Reshaping a minibinder for an EF-hand protein

The starting design is a three-helix minibinder of 77 residues, modelled against EF-hand calcium binding domain 2. Its first helix lies along a largely hydrophobic surface in the target's C-terminal half, its second reaches across to the N-terminal half, and its third makes little contact.

Target: MADDREGTVAELQKKIKEAFEVFDRESNNTVDVREIGTIVRSLGCCPSEGELHDLIAEVEEEEPTGYIRYEKFLPVMTKVLLEKRYRPIPEDVLLRAFEALDPAKRGFLTKEELIKYMTEEGEPFSQEEMEEMLAATIDPETNAIHYKDYITTMMIDDS

Starting binder: MKRKRRRRRLFHLLLLSKIITILEKNGDEEVVIELLELALYILAKIALIEEKIEDGDDDDDTDDIEAIFIKIIRRRQ

The two are predicted to dock like this:
């Protein structure tokens, strides 16, 4: 029900605590400041680099130690989540990415197109990686990647 | 069996890194930024899971893939 705002805050704070505790290596309710970006992103937030730096400044001690206290982090991060301060995970970006590679919007890329893209730019796949990529993505009946189906598979694995 | 599924999941991230690189060259800047955000989210979720179970599984592949995305982010700045 919409009336469970107190329960919603508690649920959010539970998720914040769980994520923070993962990186609390000293078990003293602190984390290395370098882990804050990972913690924030794991909670479904997409801060820009500048937004992340501002957040870190908000939760740091007056004299920075390189560590962030849970007691400083929790209230700020609770506010971030309640206000939806940062962009959420972009749900349709994978589709838009594949559609940019497929201007005719056919709904697929051929095996040849995919291999061309994978070999022309960036760091090349090893032969083993290429074989795994093709096996994981190509529909053998059509010899193409049907990317709407692939995106669904990829997002399920993320859960 | 577990290692094959974990490798497949990490492979999805590697493919994503290639797509980002291609779209950068095409000038599709807004899509690239948002796709990078998705990649960082997926990596963050994997990092949490791996930190909880770090004793039994060797996840050097996750570190290698994370390094790829960090390199992409740094060259964009």
């Amino acid at each position: 029900m919409a009336d469970d705002r107190e329960g919603t805050v508690a649920e959010l704070q539970k998720k914040i605590k769980e994520a923070f505790e993962v990186f609390d290596r000293e078990s003293n309710n602190t984390v290395d400041v370098r882990e804050i970006g990972t913690i924030v992103r794991s909670l479904g937030c997409c801060p820009s680099e500048g937004e992340l730096h501002d957040l870190i400044a908000e939760v740091e001690e007056e004299e920075p130690t390189g560590y962030i206290r849970y007691e400083k982090f929790l209230p700020v991060m609770t506010k971030v989540l309640l206000e939806k301060r940062y962009r959420p995970i972009p749900e349709d970006v994978l589709l838009r990415a594949f559609e940019a590679l497929d201007p005719a919007k056919r709904g697929f890329l051929t095996k040849e197109e995919l291999i061309k893209y994978m070999t022309e730019e960036g760091e090349p796949f090893s032969q083993e990686e290429m074989e795994e990529m093709l096996a994981a993505t190509i529909d053998p009946e059509t010899n193409a990647i049907h990317y709407k189906d692939y995106i669904t598979t990829m997002m399920i694995d993320d859960s | 069996m577990k290692r094959k599924r974990r490798r497949r999941r990490l492979f999805h991230l590697l493919l994503l890194s290639k797509i980002i690189t291609i779209l950068e060259k095409n000038g599709d800047e807004e899509v690239v930024i948002e796709l990078l955000e998705l990649a960082l989210y997926i990596l963050a979720k994997i990092a949490l899971i791996e930190e909880k179970i770090e004793d039994g599984d060797d996840d050097d592949d996750t570190d290698d893939i994370e390094a790829i995305f960090i390199k992409i982010i740094r060259r964009r700045q």

On helix 1, binder F11, L14, L15 and I19 meet a patch that includes target F98, M118, F125 and Y150. On helix 2, binder A44 and L48 sit beside target S42. Every structure here is a prediction, and effects on binding are computed from the modelled interfaces rather than measured. Each step applies several swaps together to the running best, so explanations are inferences.

Step 1 makes Y41M, E51D and D64K. Binder Y41 touches target G44 and I89, binder E51 meets target V22 and F23 and pairs with target R25, and binder D64 has no steady partner. The set is expected to enhance affinity greatly and becomes the running best. The pose shifts: binder M41 lies against target R41, G44 and C46, K64 reaches target P124, and D51 lets go. Binder F11 gains target M118, L134 and T137, so better burial of its ring may matter as much as the swapped side chains.

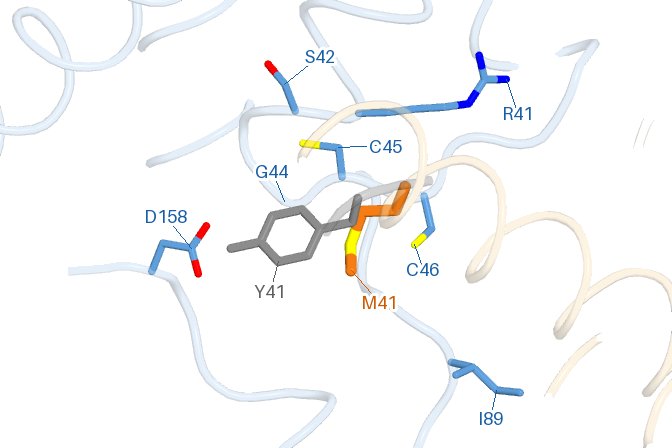
Y41M near target R41, G44, C46 and I89, with the old side chain gray, the new one orange and target residues blue. The close-ups each come from a single predicted structure, whose polar contacts are dashed; the text counts only contacts that most of the models share.

Step 2 tries R5M, T21Q and A44G. Of the old residues, only A44 has steady contacts, with target T38, R41 and S42. Predicted affinity is about unchanged, and the running best stays. Glycine only grazes that patch, while M5 finds target D157, perhaps offsetting the missing methyl group.

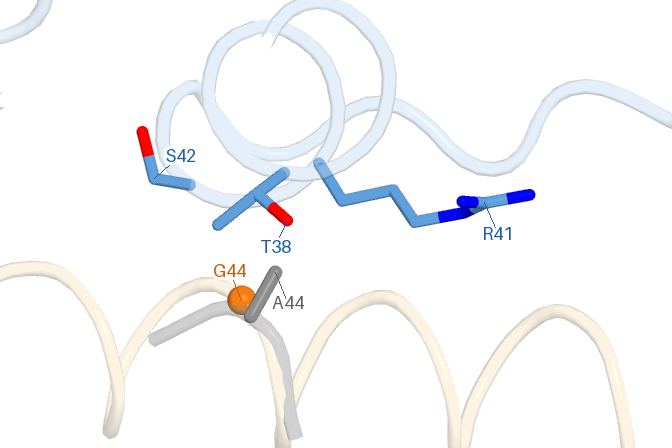
A44G beside target T38, R41 and S42.

Step 3 combines T21Q, L40Q and L48F. Binder T21 is free, L40 rests on target R41, and L48 meets target A19, V22 and S42. This is expected to hurt. F48 loses target S42, and binder K45 loses its hydrogen bond to that residue's backbone. The rigid ring may fit this spot less well than leucine.

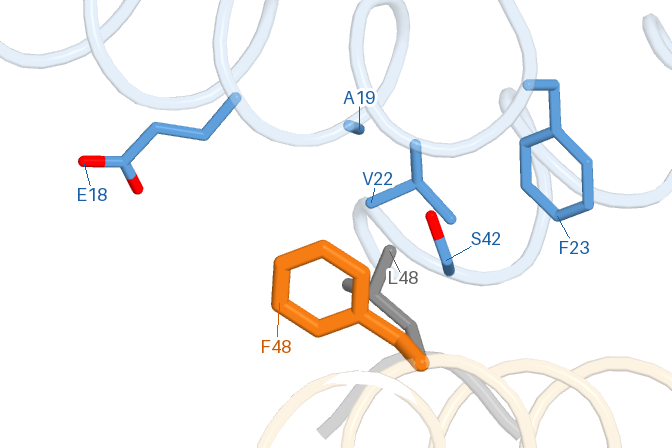
L48F among target A19, V22, F23 and S42.

Step 4 brings L15I, L38V and L40Q. Binder L15 touches target F98, M118 and Y150, L38 touches target I89 and L94, and L40 touches target R41. The swaps are expected to reduce affinity. I15 no longer reaches target F98, and V38 exchanges its partners for target P90. Both branch close to the backbone, which probably costs reach and suits a helix less well.

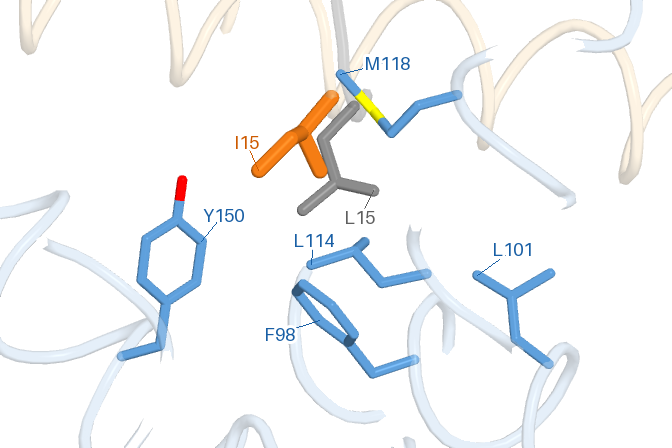
L15I with target F98, M118 and Y150.

In step 5 the swaps are R9Y, E37L and I49V. Binder R9 forms a salt bridge with target D158, E37 lies against target S48, and I49 has no partner. Little change in affinity is expected, and the set is not kept. L37 still meets target S48 and Y9 only brushes target D158, suggesting that the salt bridge is dispensable.

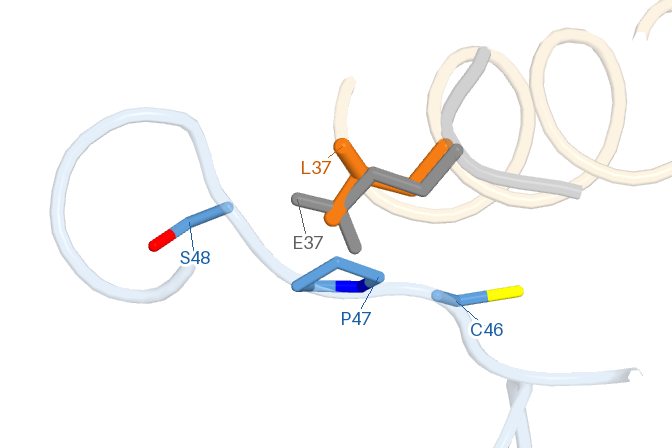
E37L beside target C46, P47 and S48.

Step 6 makes L10I, H12A and L15I. Binder L10 is free, L15 sits in its hydrophobic patch, and H12 touches target M154 and hydrogen-bonds to target Y150. The combination is expected to hurt badly. Alanine cannot make that bond, I15 loses target F98, and binder F11 slips off target M118, L134 and T137. Since L15I accompanied a milder loss earlier, the histidine is a plausible part of the difference.

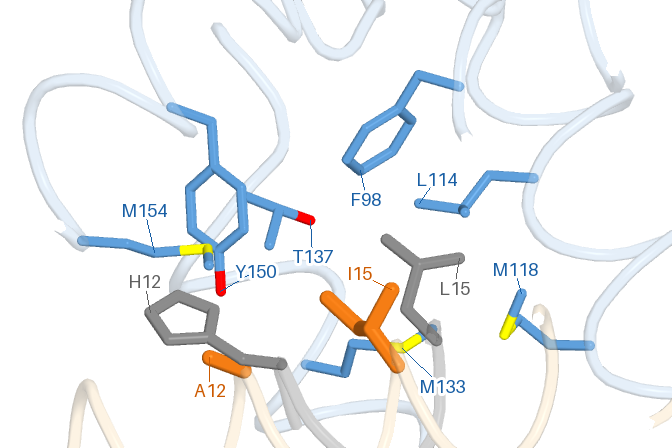
L15I and H12A near target F98, Y150 and M154.

Step 7 introduces R8Y, E37K and A44S. Binder R8 has no steady contact, E37 meets target S48, and A44 nestles among target T38, R41 and S42. Together they are expected to reduce affinity. Those contacts survive and Y8 adds target M133 and A136, so the contacts do not explain the loss.

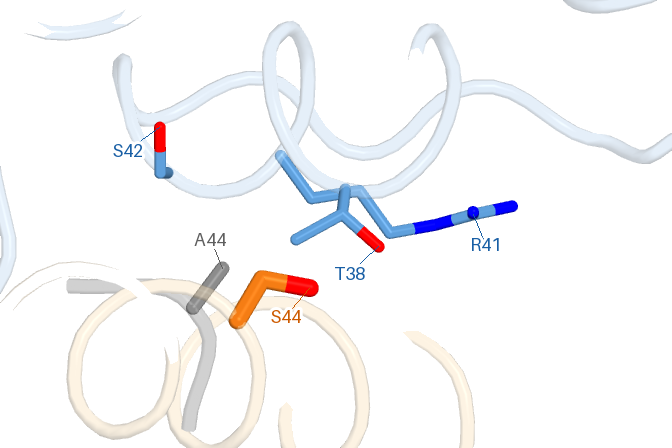
A44S against target T38, R41 and S42.

Step 8 tries L16P, E37D and A47Q. Binder L16 and A47 only graze target L94 and T38, respectively, and E37 touches target S48. These swaps are expected to hurt severely, and the binder cannot be placed reliably. Proline is the likeliest cause, since it lacks the backbone hydrogen needed in the middle of a helix.

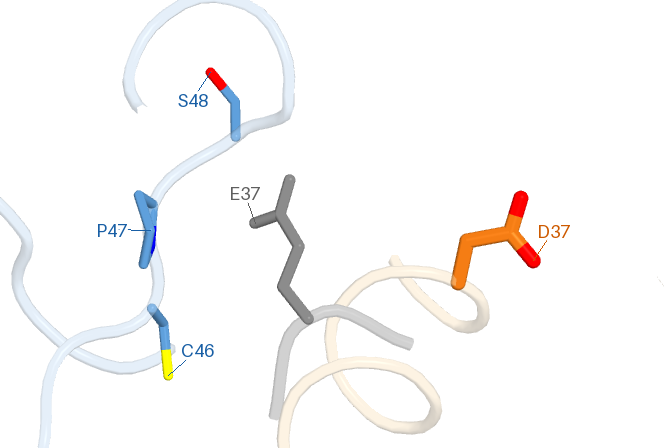
E37D near target C46, P47 and S48, with the variant laid onto the earlier design's pose.

Step 9 combines L23W, I42M and A47N. Binder L23 covers target A97 and A100, I42 is free, and A47 skims target T38. The set is expected to reduce affinity sharply. W23 keeps its partners and hydrogen-bonds to the backbone of target A97, but binder F11 loses target M118, M133 and L134. The bulky indole may lever helix 1 out of position.

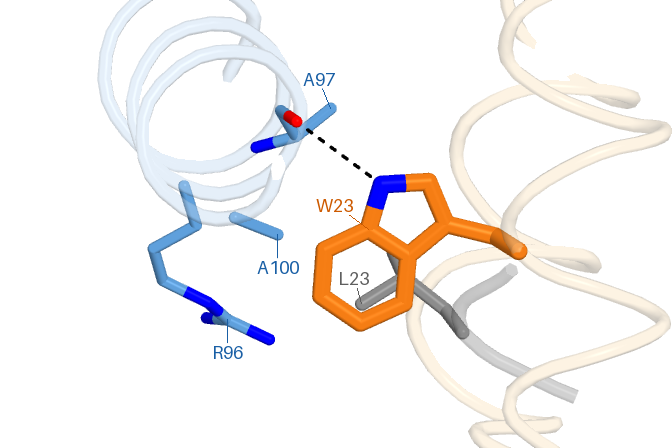
L23W beside target R96, A97 and A100.

For step 10, the swaps are E37L, L38V and L48F. Binder E37 meets target S48, L38 meets target I89 and L94, and L48 meets target A19, V22 and S42. They are expected to hurt. V38 falls short of target L94, and although F48 retains target S42, binder K45 again loses its hydrogen bond there. Either change could contribute.

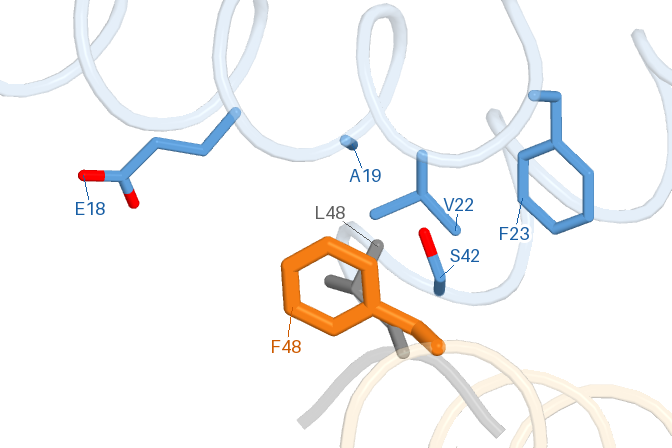
L48F with target E18, A19, V22 and S42.

Step 11 makes L14M, E37N and L40Q. Binder L14 lies against target M118, P124 and F125, while E37 and L40 touch target S48 and R41. The trio is expected to reduce affinity. M14 and Q40 keep the old partners, and N37 only brushes target C46 and P47. With so little lost, the cause is unclear.

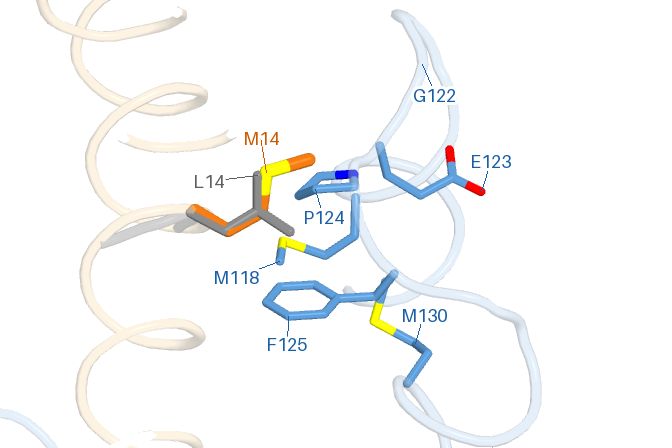
L14M among target M118, E123, P124 and F125.

Step 12 applies L14Q, L15I and L40Q to leucines whose partners include target F98, M118, F125 and R41. This is expected to hurt. Q14 retains only target F125, I15 retains only target Y150, and binder F11 also leaves target M118. The hydrophobic cluster around that methionine appears to loosen.

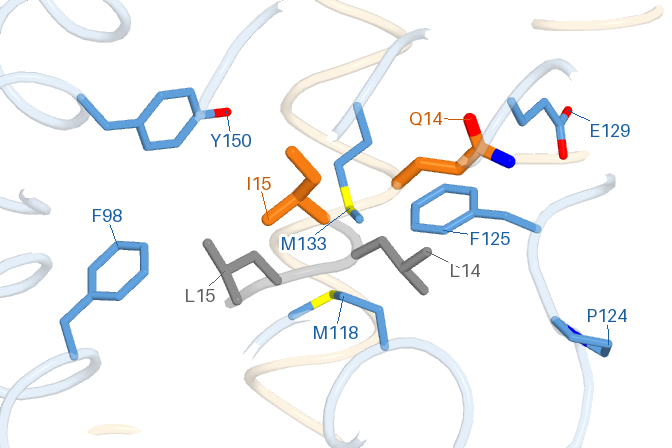
L15I and L14Q near target F98, M118, F125 and Y150.

Step 13 tries R8K, R9Y and D51K. Binder R8 and D51 have no steady partners, and R9 pairs with target D158. The set is expected to help, and all three swaps join the running best. K8 stays free and Y9 gives up the salt bridge, while K51 reaches target V22 and F23 and binder R7 pairs with target E129. Lysine's long hydrocarbon stem may cover a surface that aspartate cannot reach, though its effect is not isolated.

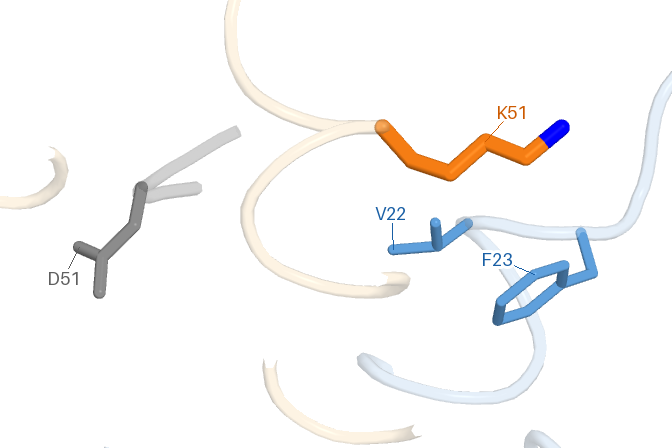
D51K beside target V22 and F23, with the old binder laid onto the new pose.

Step 14 brings L14Y, D61E and I65F. All three old residues touch target F125, and L14 also meets target M118 and P124. The swaps are expected to reduce affinity. None of the replacements holds target F125, and binder K64 loses target P124. Larger side chains may crowd the fit around this loop.

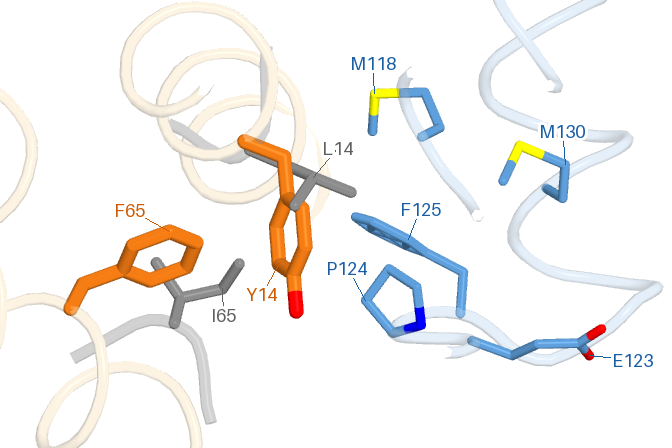
L14Y and I65F around target M118, P124 and F125.

Step 15 makes L10R, E34T and I65R. Binder L10 and I65 both contact target F125, and E34 touches target I89. This combination is expected to hurt. R10 forms a salt bridge with target E129 as binder R7 loses its own, and T34 moves to target V93. Neither arginine covers target F125, so hydrophobic contact seems to be traded for little.

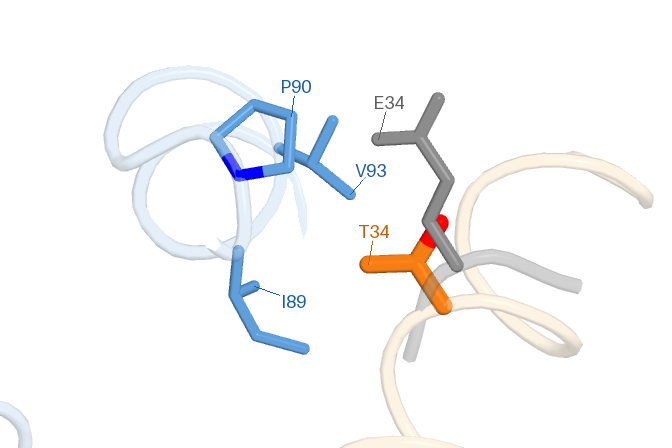
E34T near target I89, P90 and V93.

In step 16 come L14E, L40N and A47N. Binder L14 touches target M118, P124 and F125, L40 rests on target R41, and A47 grazes target T38. They are expected to reduce affinity greatly. E14 loses target M118, and N40 hardly reaches target R41. Placing a charge in a greasy site on an acidic target is probably costly.

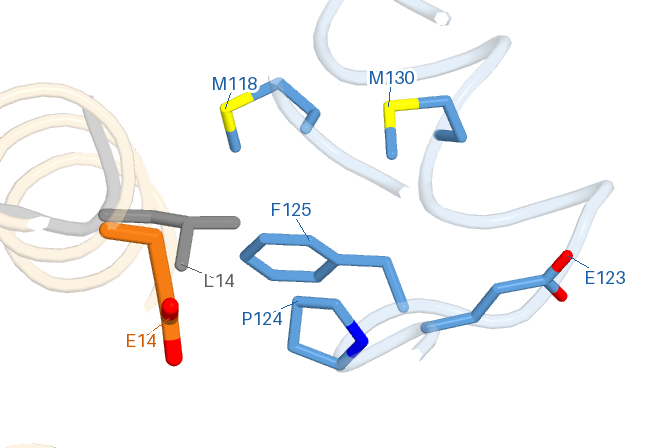
L14E among target M118, E123, P124 and F125.

Step 17 combines K8F, L16F and E37R. Binder K8 is free, L16 skims target L94, and E37 meets target S48. The set is expected to hurt. Both rings find hydrophobic partners, including target M154, and R37 hydrogen-bonds to the backbone of target C46. However, F8 takes up target Y150 while binder F11 and L15 lose it, so new contacts may displace better ones.

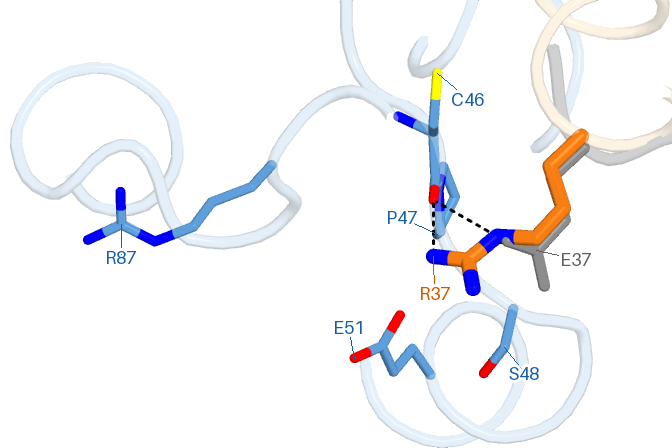
E37R beside target C46, P47 and S48.

Step 18 tries F11Y, L14Q and E37D. Binder F11 sits among target M118, M133, L134, T137 and Y150, L14 meets target M118, P124 and F125, and E37 meets target S48. The swaps are expected to hurt greatly. Y11 shifts to hydrogen-bond with target E132, keeping only target M133 of its old partners, and Q14 holds only target F125. The added hydroxyl may draw the ring out of its pocket.

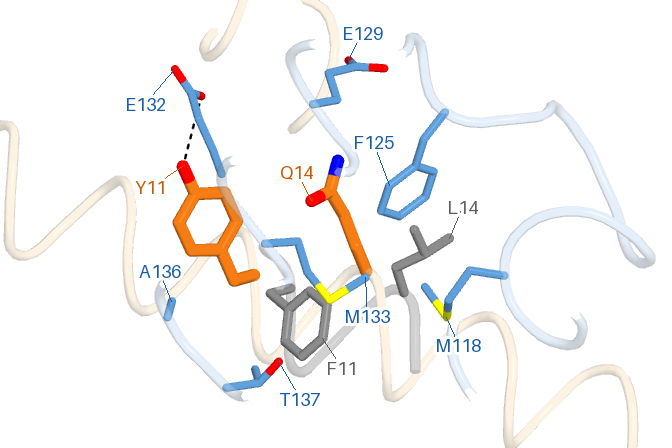
F11Y and L14Q with target M118, F125, E132 and M133.

Step 19 makes I19L, E37L and A44Y. Binder I19 touches target A97, F98 and L101, E37 touches target S48, and A44 faces target T38, R41 and S42. This is expected to reduce affinity steeply. L19 keeps its partners, but Y44 loses target R41, and binder I22 and L23 leave target A100. Tyrosine is probably too large for such a close approach.

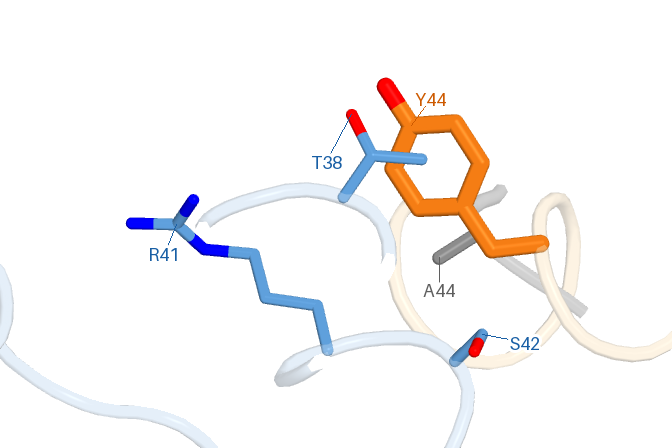
A44Y against target T38, R41 and S42.

The overall best is the design from step 13. It carries R8K, R9Y, Y41M, E51K and D64K relative to the start, a set expected to enhance affinity greatly, and its interface is predicted with confidence.

Final binder: MKRKRRRKYLFHLLLLSKIITILEKNGDEEVVIELLELALMILAKIALIEKKIEDGDDDDDTDKIEAIFIKIIRRRQ

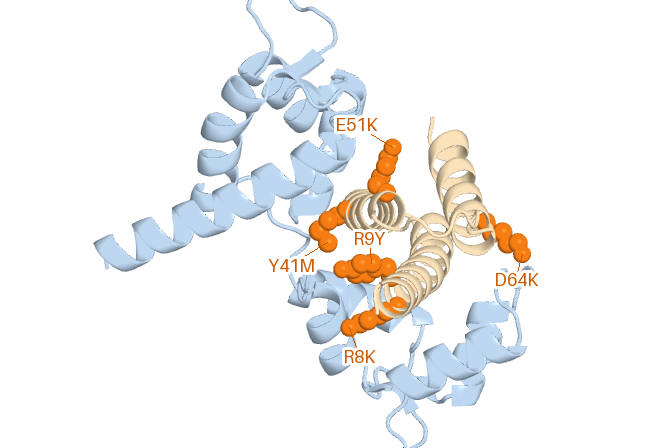
The final complex, with the target pale blue, the binder pale orange and side chains that differ from the start as orange spheres.

The predictions favor a hydrophobic face on helix 1: phenylalanine at binder position 11 seated among target M118, M133 and L134, leucines at 14 and 15 around target M118, and histidine at 12 bonded to target Y150. Binder I19 and L23 extend that face over target A97, while the aliphatic L10 and, from helix 3, I65 cover target F125.

On helix 2, they favor leucines at binder positions 38, 40 and 48, a small residue such as alanine at 44, and a hydrogen bond from K45 to the backbone of target S42. Flexible methionine at 41 and lysine at 51 belong to the improving sets, as does lysine at 64 on helix 3, though none was tested alone.

The predictions argue against proline within helix 1, polar groups in its hydrophobic face, and bulky rings at binder positions 23, 44 and 48. In these models, an extra hydrogen bond or salt bridge does not make up for unseating binder F11 or uncovering target F125.